# Fitting a helical minibinder to a hemin transporter's ATP-binding protein

An exposed patch of phenylalanine and methionine, bordered by acidic and basic side chains, poses a double problem: a binder must cover the greasy surface without stranding the nearby charges away from water. The target here, the hemin ABC transporter ATP-binding protein from Actinomycetes, presented such a site to a 65-residue minibinder. All structures and changes in binding were computed predictions, not laboratory measurements.

Target sequence: MTKLTPGQALVARDVHVAIGGRPIVTDVDLELGAGEIVALVGPNGCGKSTLLSGLAGLRPLAAGSVTVAGADLGSLSPVELARRRALVTQSHREDNPFLVHEVVEMGRFPWSRTERAAQSAAVVEAALTQCDLLQVRDRPFSQLSGGQQARVALARALAQQTPILMLDEPTAALDIHHQERLLTILSERRHDGGAVLIVVHDLSLAAAYADRVLVMKGGTMVAAGPTRGVMTAELLSEVYEHPVLTWIHPDTGQFLVVPDRTAPGRATLGRTNGSAGYPPPVPRRSD

Starting binder: MDEEREIIEELFKQIAKKLPDSDDEEFERFYEKLRDYFETNNLTENQLINIIVILTDLLEALEGD

In the starting model, the binder's second and third helices laid F27, F30, L34, I54 and A61 across the target patch formed by F98, M106 and F109. Binder R29 and K33 paired with target glutamates beside it. Each trial mutated the current lead, meaning the best design up to that point. Unless labelled otherwise, positions up to 65 are the binder's and higher numbers are the target's.

## Around the target's acidic loop

Trial 1 combined E3→H in the first helix with V53→R in the third, replacing two residues that had no persistent contact with the target. The variant was predicted to bind more tightly and became the current lead. Neither new side chain found a steady partner in this model, so the contacts did not explain the gain.

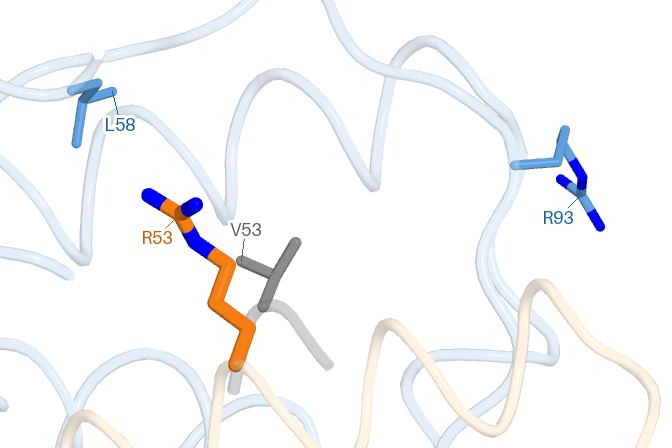
Binder V53→R, with the old side chain in gray, the new one in orange, and target L58 and R93 in blue. In every panel, a dashed line is a polar contact in that particular model; some don't hold up in repeat predictions, and the text doesn't count them.

Trial 2 made Q14→E, at a first-helix position without target contacts, and Y37→W in the second helix. The tyrosine had rested on target N96 and P97 and hydrogen-bonded to the backbone of D95. The modelled interface improved, and both mutations were kept. W37 gave up the hydrogen bond but lay against all three loop residues, while E14 stayed out of contact. The broader ring may have covered the loop better, although its effect was not isolated.

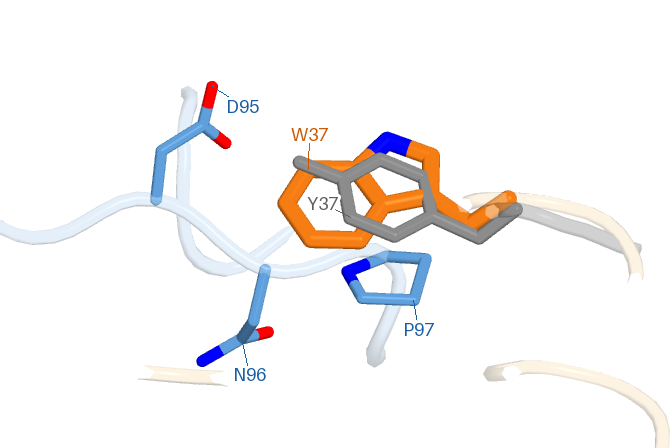
Binder Y37→W beside target D95, N96 and P97.

In trial 3, S22→T altered a first-helix residue that grazed target R113, and Q47→R replaced a third-helix glutamine hydrogen-bonded to target D95. This pair came out behind in the prediction and was dropped. T22 still grazed R113, and R47 formed a salt bridge with D95. A new ion pair need not repay the cost of desolvating and ordering an arginine, which may have been the difficulty here.

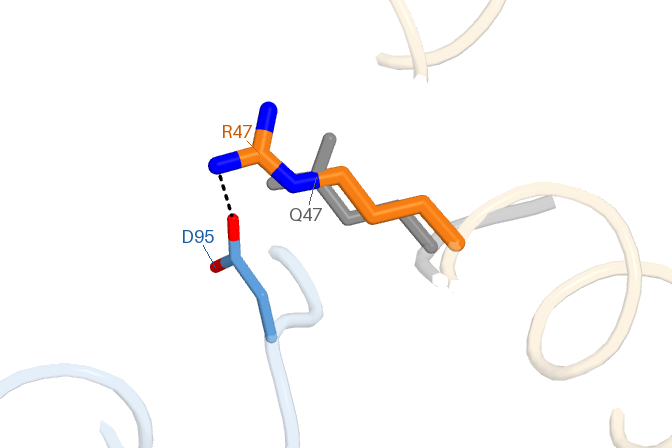
Binder Q47→R next to target D95.

## The binder's tail and the charged rim

Trial 4 introduced two aromatic rings, A61→Y and D65→F. The alanine had sat against target F109, and the terminal aspartate had only brushed V79. Binding was predicted to be far weaker, so the current lead stood. The variant could not be placed reliably on the target, leaving its contacts unknown. Plausibly, a tyrosine did not fit where a methyl group had met F109.

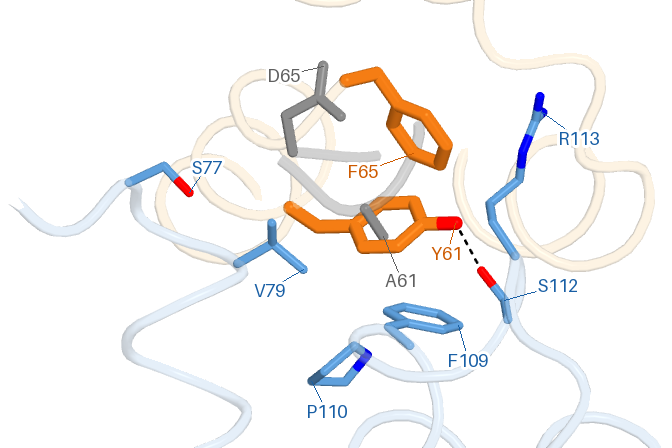
Binder A61→Y and D65→F, with target residues including V79, F109 and R113.

Trial 5 paired S22→A, at the fringe near target R113, with R29→Y, which replaced a second-helix arginine bridging target E102 and E105. The mutations were expected to hurt badly and were discarded. No dependable binding geometry emerged. Tyrosine cannot balance two neighboring carboxylates, so the lost positive charge was a reasonable suspect, though the serine also changed.

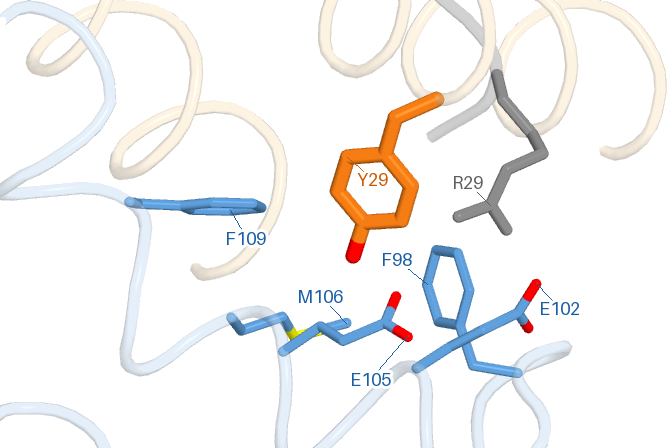
Binder R29→Y, overlaid on the earlier design's pose, near target E102, E105 and M106.

Trial 6 tested R53→H and G64→E. In the current lead, R53 now formed a salt bridge with target E94 while lying near the like-charged R156, and G64 lightly touched V79 and R113. The modelled interface deteriorated, and neither mutation was retained. H53 had no lasting partner and E64 merely skimmed R113, although binder D57 gained a salt bridge with R156. Either losing the E94 pairing or replacing a flexible tail glycine could have been responsible.

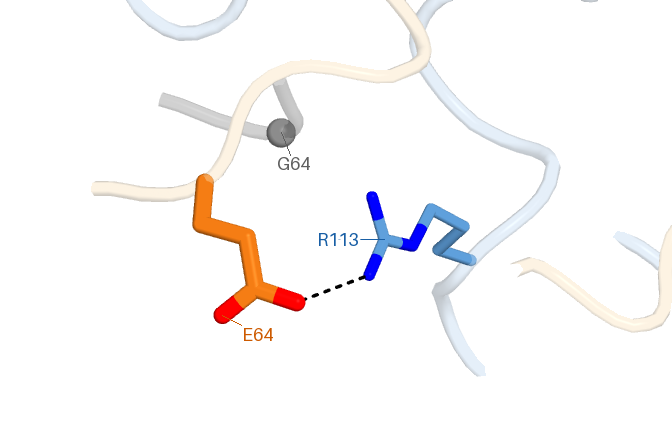
Binder G64→E near target R113, with the old binder superimposed on the new pose.

## The hydrophobic patch and its borders

In trial 7, F27→L shrank a second-helix residue lying on target F109 and S112, while I54→T changed a third-helix residue nestled against F98 and M106. The variant fell far behind in the prediction and was set aside. L27 kept only F109, and T54 kept only M106. Trimming both side chains, and bringing a hydroxyl to a nonpolar surface, probably left the patch poorly covered.

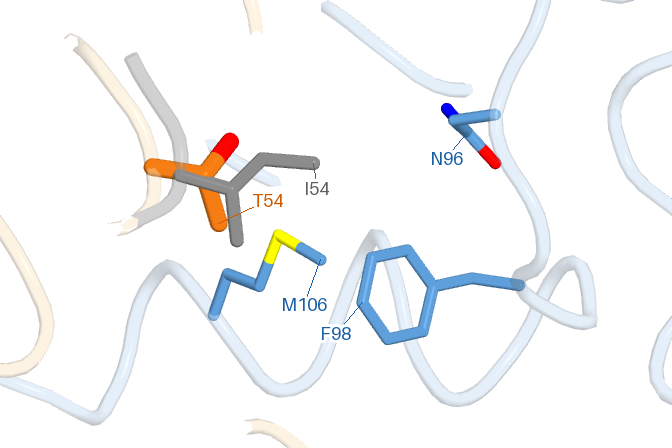
Binder I54→T with target N96, F98 and M106.

Trial 8 brought together K33→F and L62→G. The lysine had leaned on target P97 and F98 while pairing with E102, whereas the leucine scarcely reached R113. These changes were predicted to destabilize the complex severely and were rejected. Without a trustworthy pose, the cause could only be inferred: phenylalanine offers a nonpolar surface but no charge for E102, and glycine tends to loosen a helix.

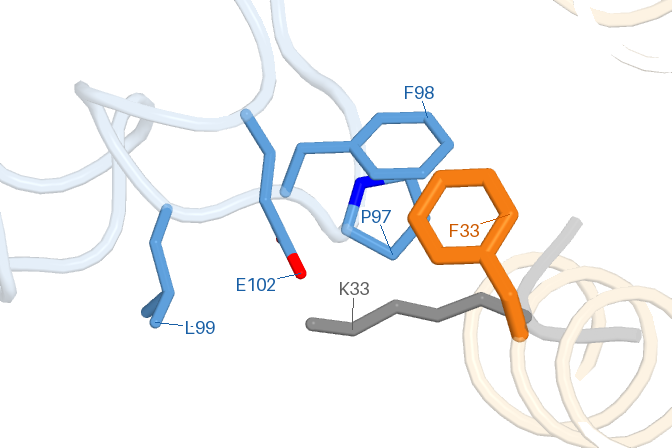
Binder K33→F, placed on the earlier design's pose, with target P97, F98, L99 and E102.

Trial 9 revisited two positions with W37→Y and R53→A. The tryptophan had covered target D95, N96 and P97, and the arginine had paired with E94. Predicted binding was essentially unchanged, so the current lead kept W37 and R53. Y37 touched N96 and P97, A53 had no steady partner, and binder D57 lost its contact with F109. Apparently neither large residue was indispensable, which cautioned against blaming trial 6 on the lost salt bridge alone.

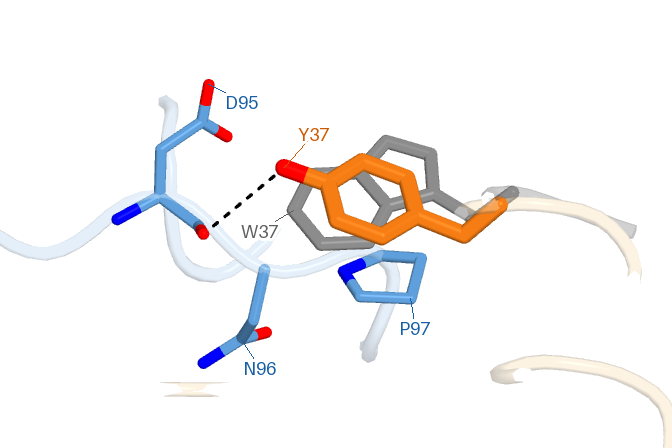
Binder W37→Y alongside target D95, N96 and P97.

Trial 10 changed the third helix and tail through N50→V, E60→I and E63→S. N50 had contacted target E94, E60 had rested on P78, and E63 had no regular contact. The trio was predicted to stabilize the complex and was carried forward. V50 still met E94, I60 reached both P78 and V79, and S63 remained free, while D57 drew back from F109. Isoleucine likely suited the nonpolar proline and valine better than glutamate had, but the three mutations shared the credit.

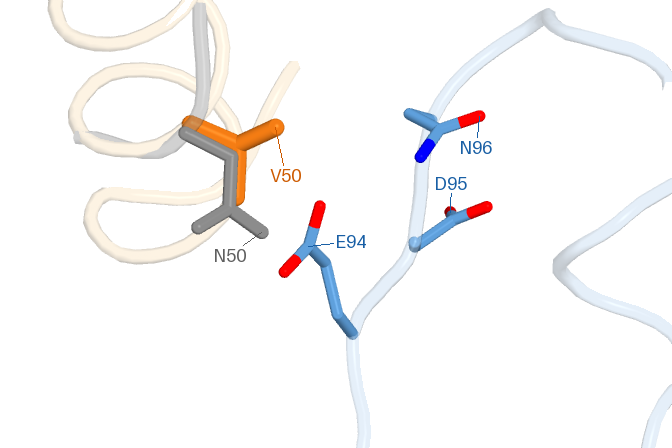
Binder N50→V near target E94, D95 and N96.

## The helix faces over F98, M106 and F109

Trial 11 joined S22→I to F27→L. As before, the serine had just reached target R113, and the phenylalanine had covered F109 and S112. The prediction was for much weaker binding, and the current lead was unchanged. No well-defined complex was obtained. Reduced coverage of F109, or an unfavorable β-branched residue near the end of the first helix, might have contributed.

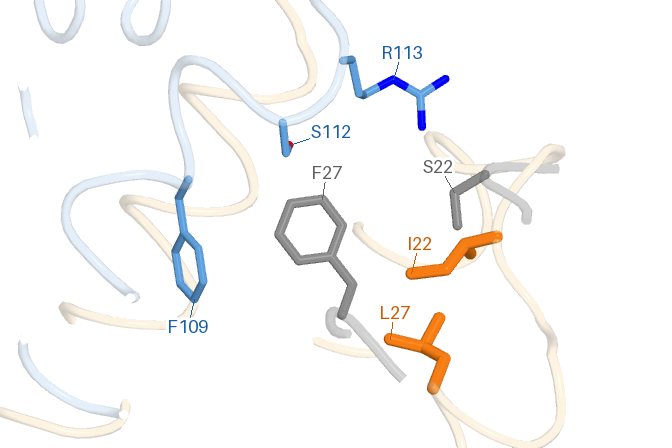
Binder S22→I and F27→L, mapped onto the earlier design's pose, with target F109, S112 and R113.

Trial 12 comprised F30→Y, L58→M and L62→E. F30 had been surrounded by target F98, E102, M106 and F109, while L58 touched F109 and L62 brushed R113. The modelled interface deteriorated sharply, and the set was abandoned. The binder's placement became uncertain. Burying a tyrosine hydroxyl in the middle of the patch could have been costly, although the other two mutations could not be cleared.

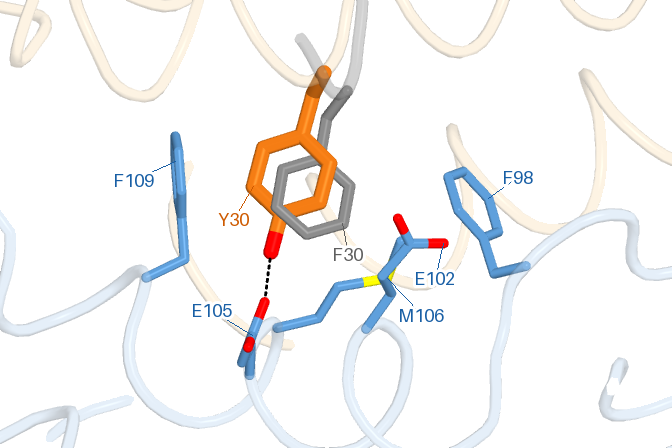
Binder F30→Y among target F98, E102, E105, M106 and F109.

In trial 13, L34→F replaced a leucine set against target P97 and F98, and I60→L reshaped the residue on P78 and V79. Together they were expected to hurt greatly, so neither was adopted. The model gave no reliable arrangement to inspect. Since both positions stayed hydrophobic, the likelier problem was shape, such as an aromatic ring crowding F98.

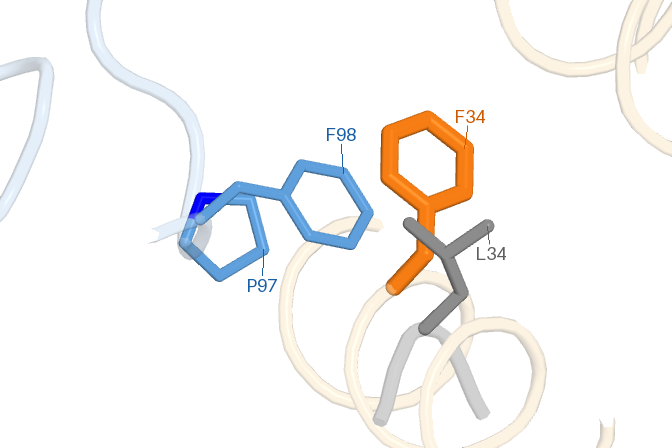
Binder L34→F beside target P97 and F98.

Trial 14 coupled S22→N, at the glancing contact with target R113, to I54→L, where isoleucine had pressed on F98 and M106. This variant came out far behind in the prediction and went no further. Both new residues kept the old partners, but binder L58 lost F109, and A61 gained a backbone hydrogen bond to target S112. Leucine's different branching may have shifted the third helix. However, every variant at position 22 had also fared worse, so the cause remained ambiguous.

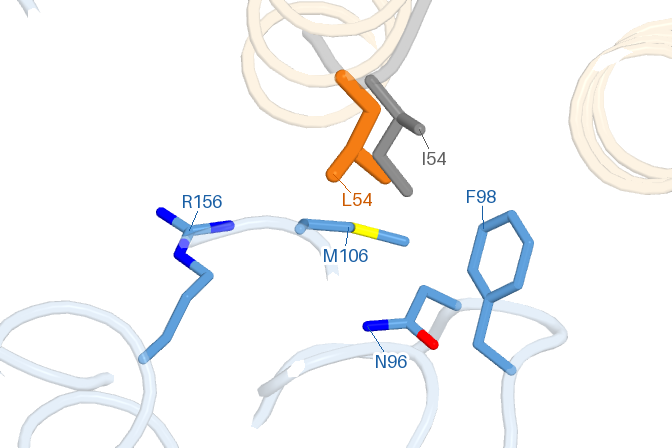
Binder I54→L with target N96, F98, M106 and R156.

Trial 15 combined F27→L, replacing the ring on target F109 and S112, with D57→M, at a third-helix aspartate that hardly touched F109. The design was predicted to bind more tightly and became the current lead. L27 retained F109, M57 lay across M106 and F109, and I60 extended its contacts to A82 and P110. Methionine probably supplied nonpolar coverage where a carboxylate had been a poor match. F27→L had appeared in two large predicted losses, so either its companions had caused those or M57 compensated for it here.

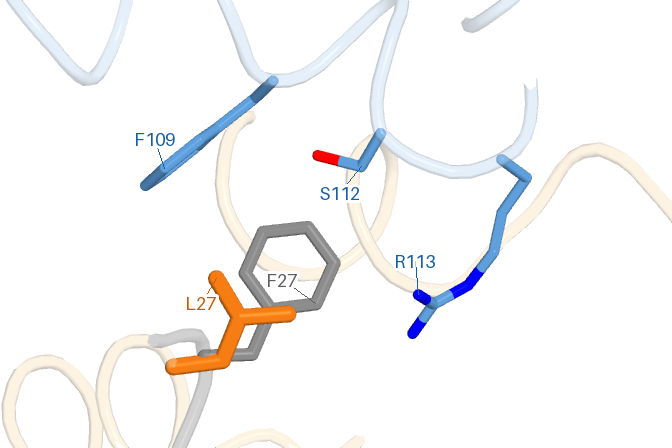
Binder F27→L next to target F109, S112 and R113.

Trial 16 made P20→E, at a first-helix position with no sustained target contact, and L34→I, where leucine had rested on target F98. The prediction was about level, and the current lead was retained. E20 remained out of contact, while I34 touched both P97 and F98. Position 34 seemed to tolerate an aliphatic residue of the same size, though the added contact brought no evident benefit.

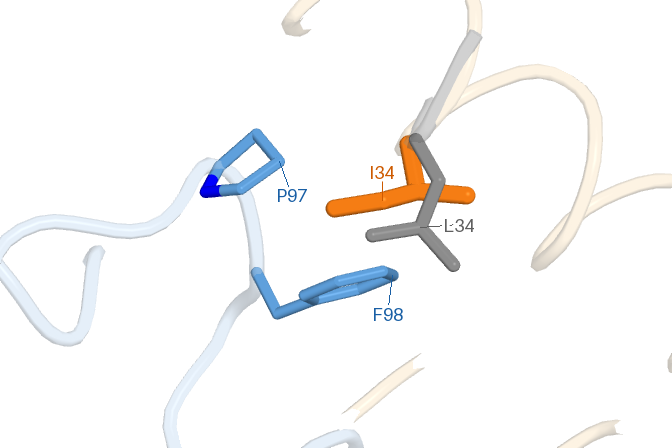
Binder L34→I against target P97 and F98.

## The assembled interface

The best design came from trial 15 and was predicted to bind far more tightly than the starting binder. It carried E3→H, Q14→E, F27→L, Y37→W, N50→V, V53→R, D57→M, E60→I and E63→S, and its interface was modelled with confidence.

Final binder: MDHEREIIEELFKEIAKKLPDSDDEELERFYEKLRDWFETNNLTENQLIVIIRILTMLLIALSGD

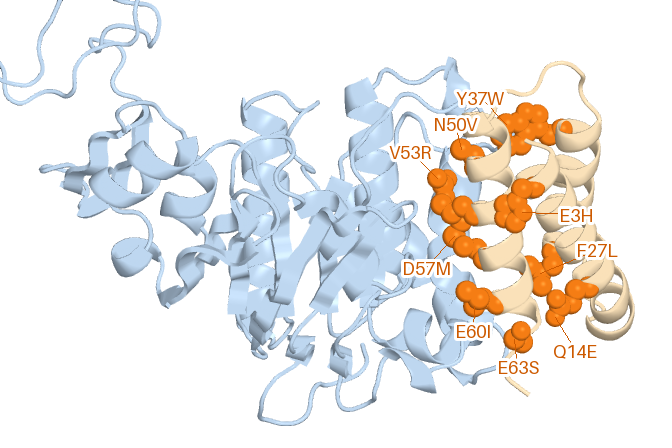
The whole final complex, with the target in pale blue, the binder in pale orange, and side chains that differ from the start as orange spheres.

The predictions favored continuous, closely fitted nonpolar coverage of target F98, M106 and F109. Binder F30 sat at the center, with leucine or isoleucine at 34, isoleucine at 54, methionine at 57, leucine at 58 and a small alanine at 61. Leucine served at 27 when accompanied by M57. Isoleucine at 60 extended this surface onto target P78, V79, A82 and P110.

At the rim, the favored designs kept positive R29 and K33 facing target E102, and a neutral hydrogen-bonding glutamine at 47 facing D95. Either tryptophan or tyrosine at 37 covered the target loop, while the salt bridge from R53 to E94 appeared optional.

The predictions disfavored variants with aromatic rings at 29, 33, 34 or 61, hydroxyl groups at 30 or 54, arginine at 47, or leucine in place of isoleucine at 54 or 60, as well as those replacing S22 or L62. Each of these mutations came with others, so they are cautions rather than proven individual effects. Overall, the models favored widening the hydrophobic contact while preserving the shape of its center and the charge pairing at its edge.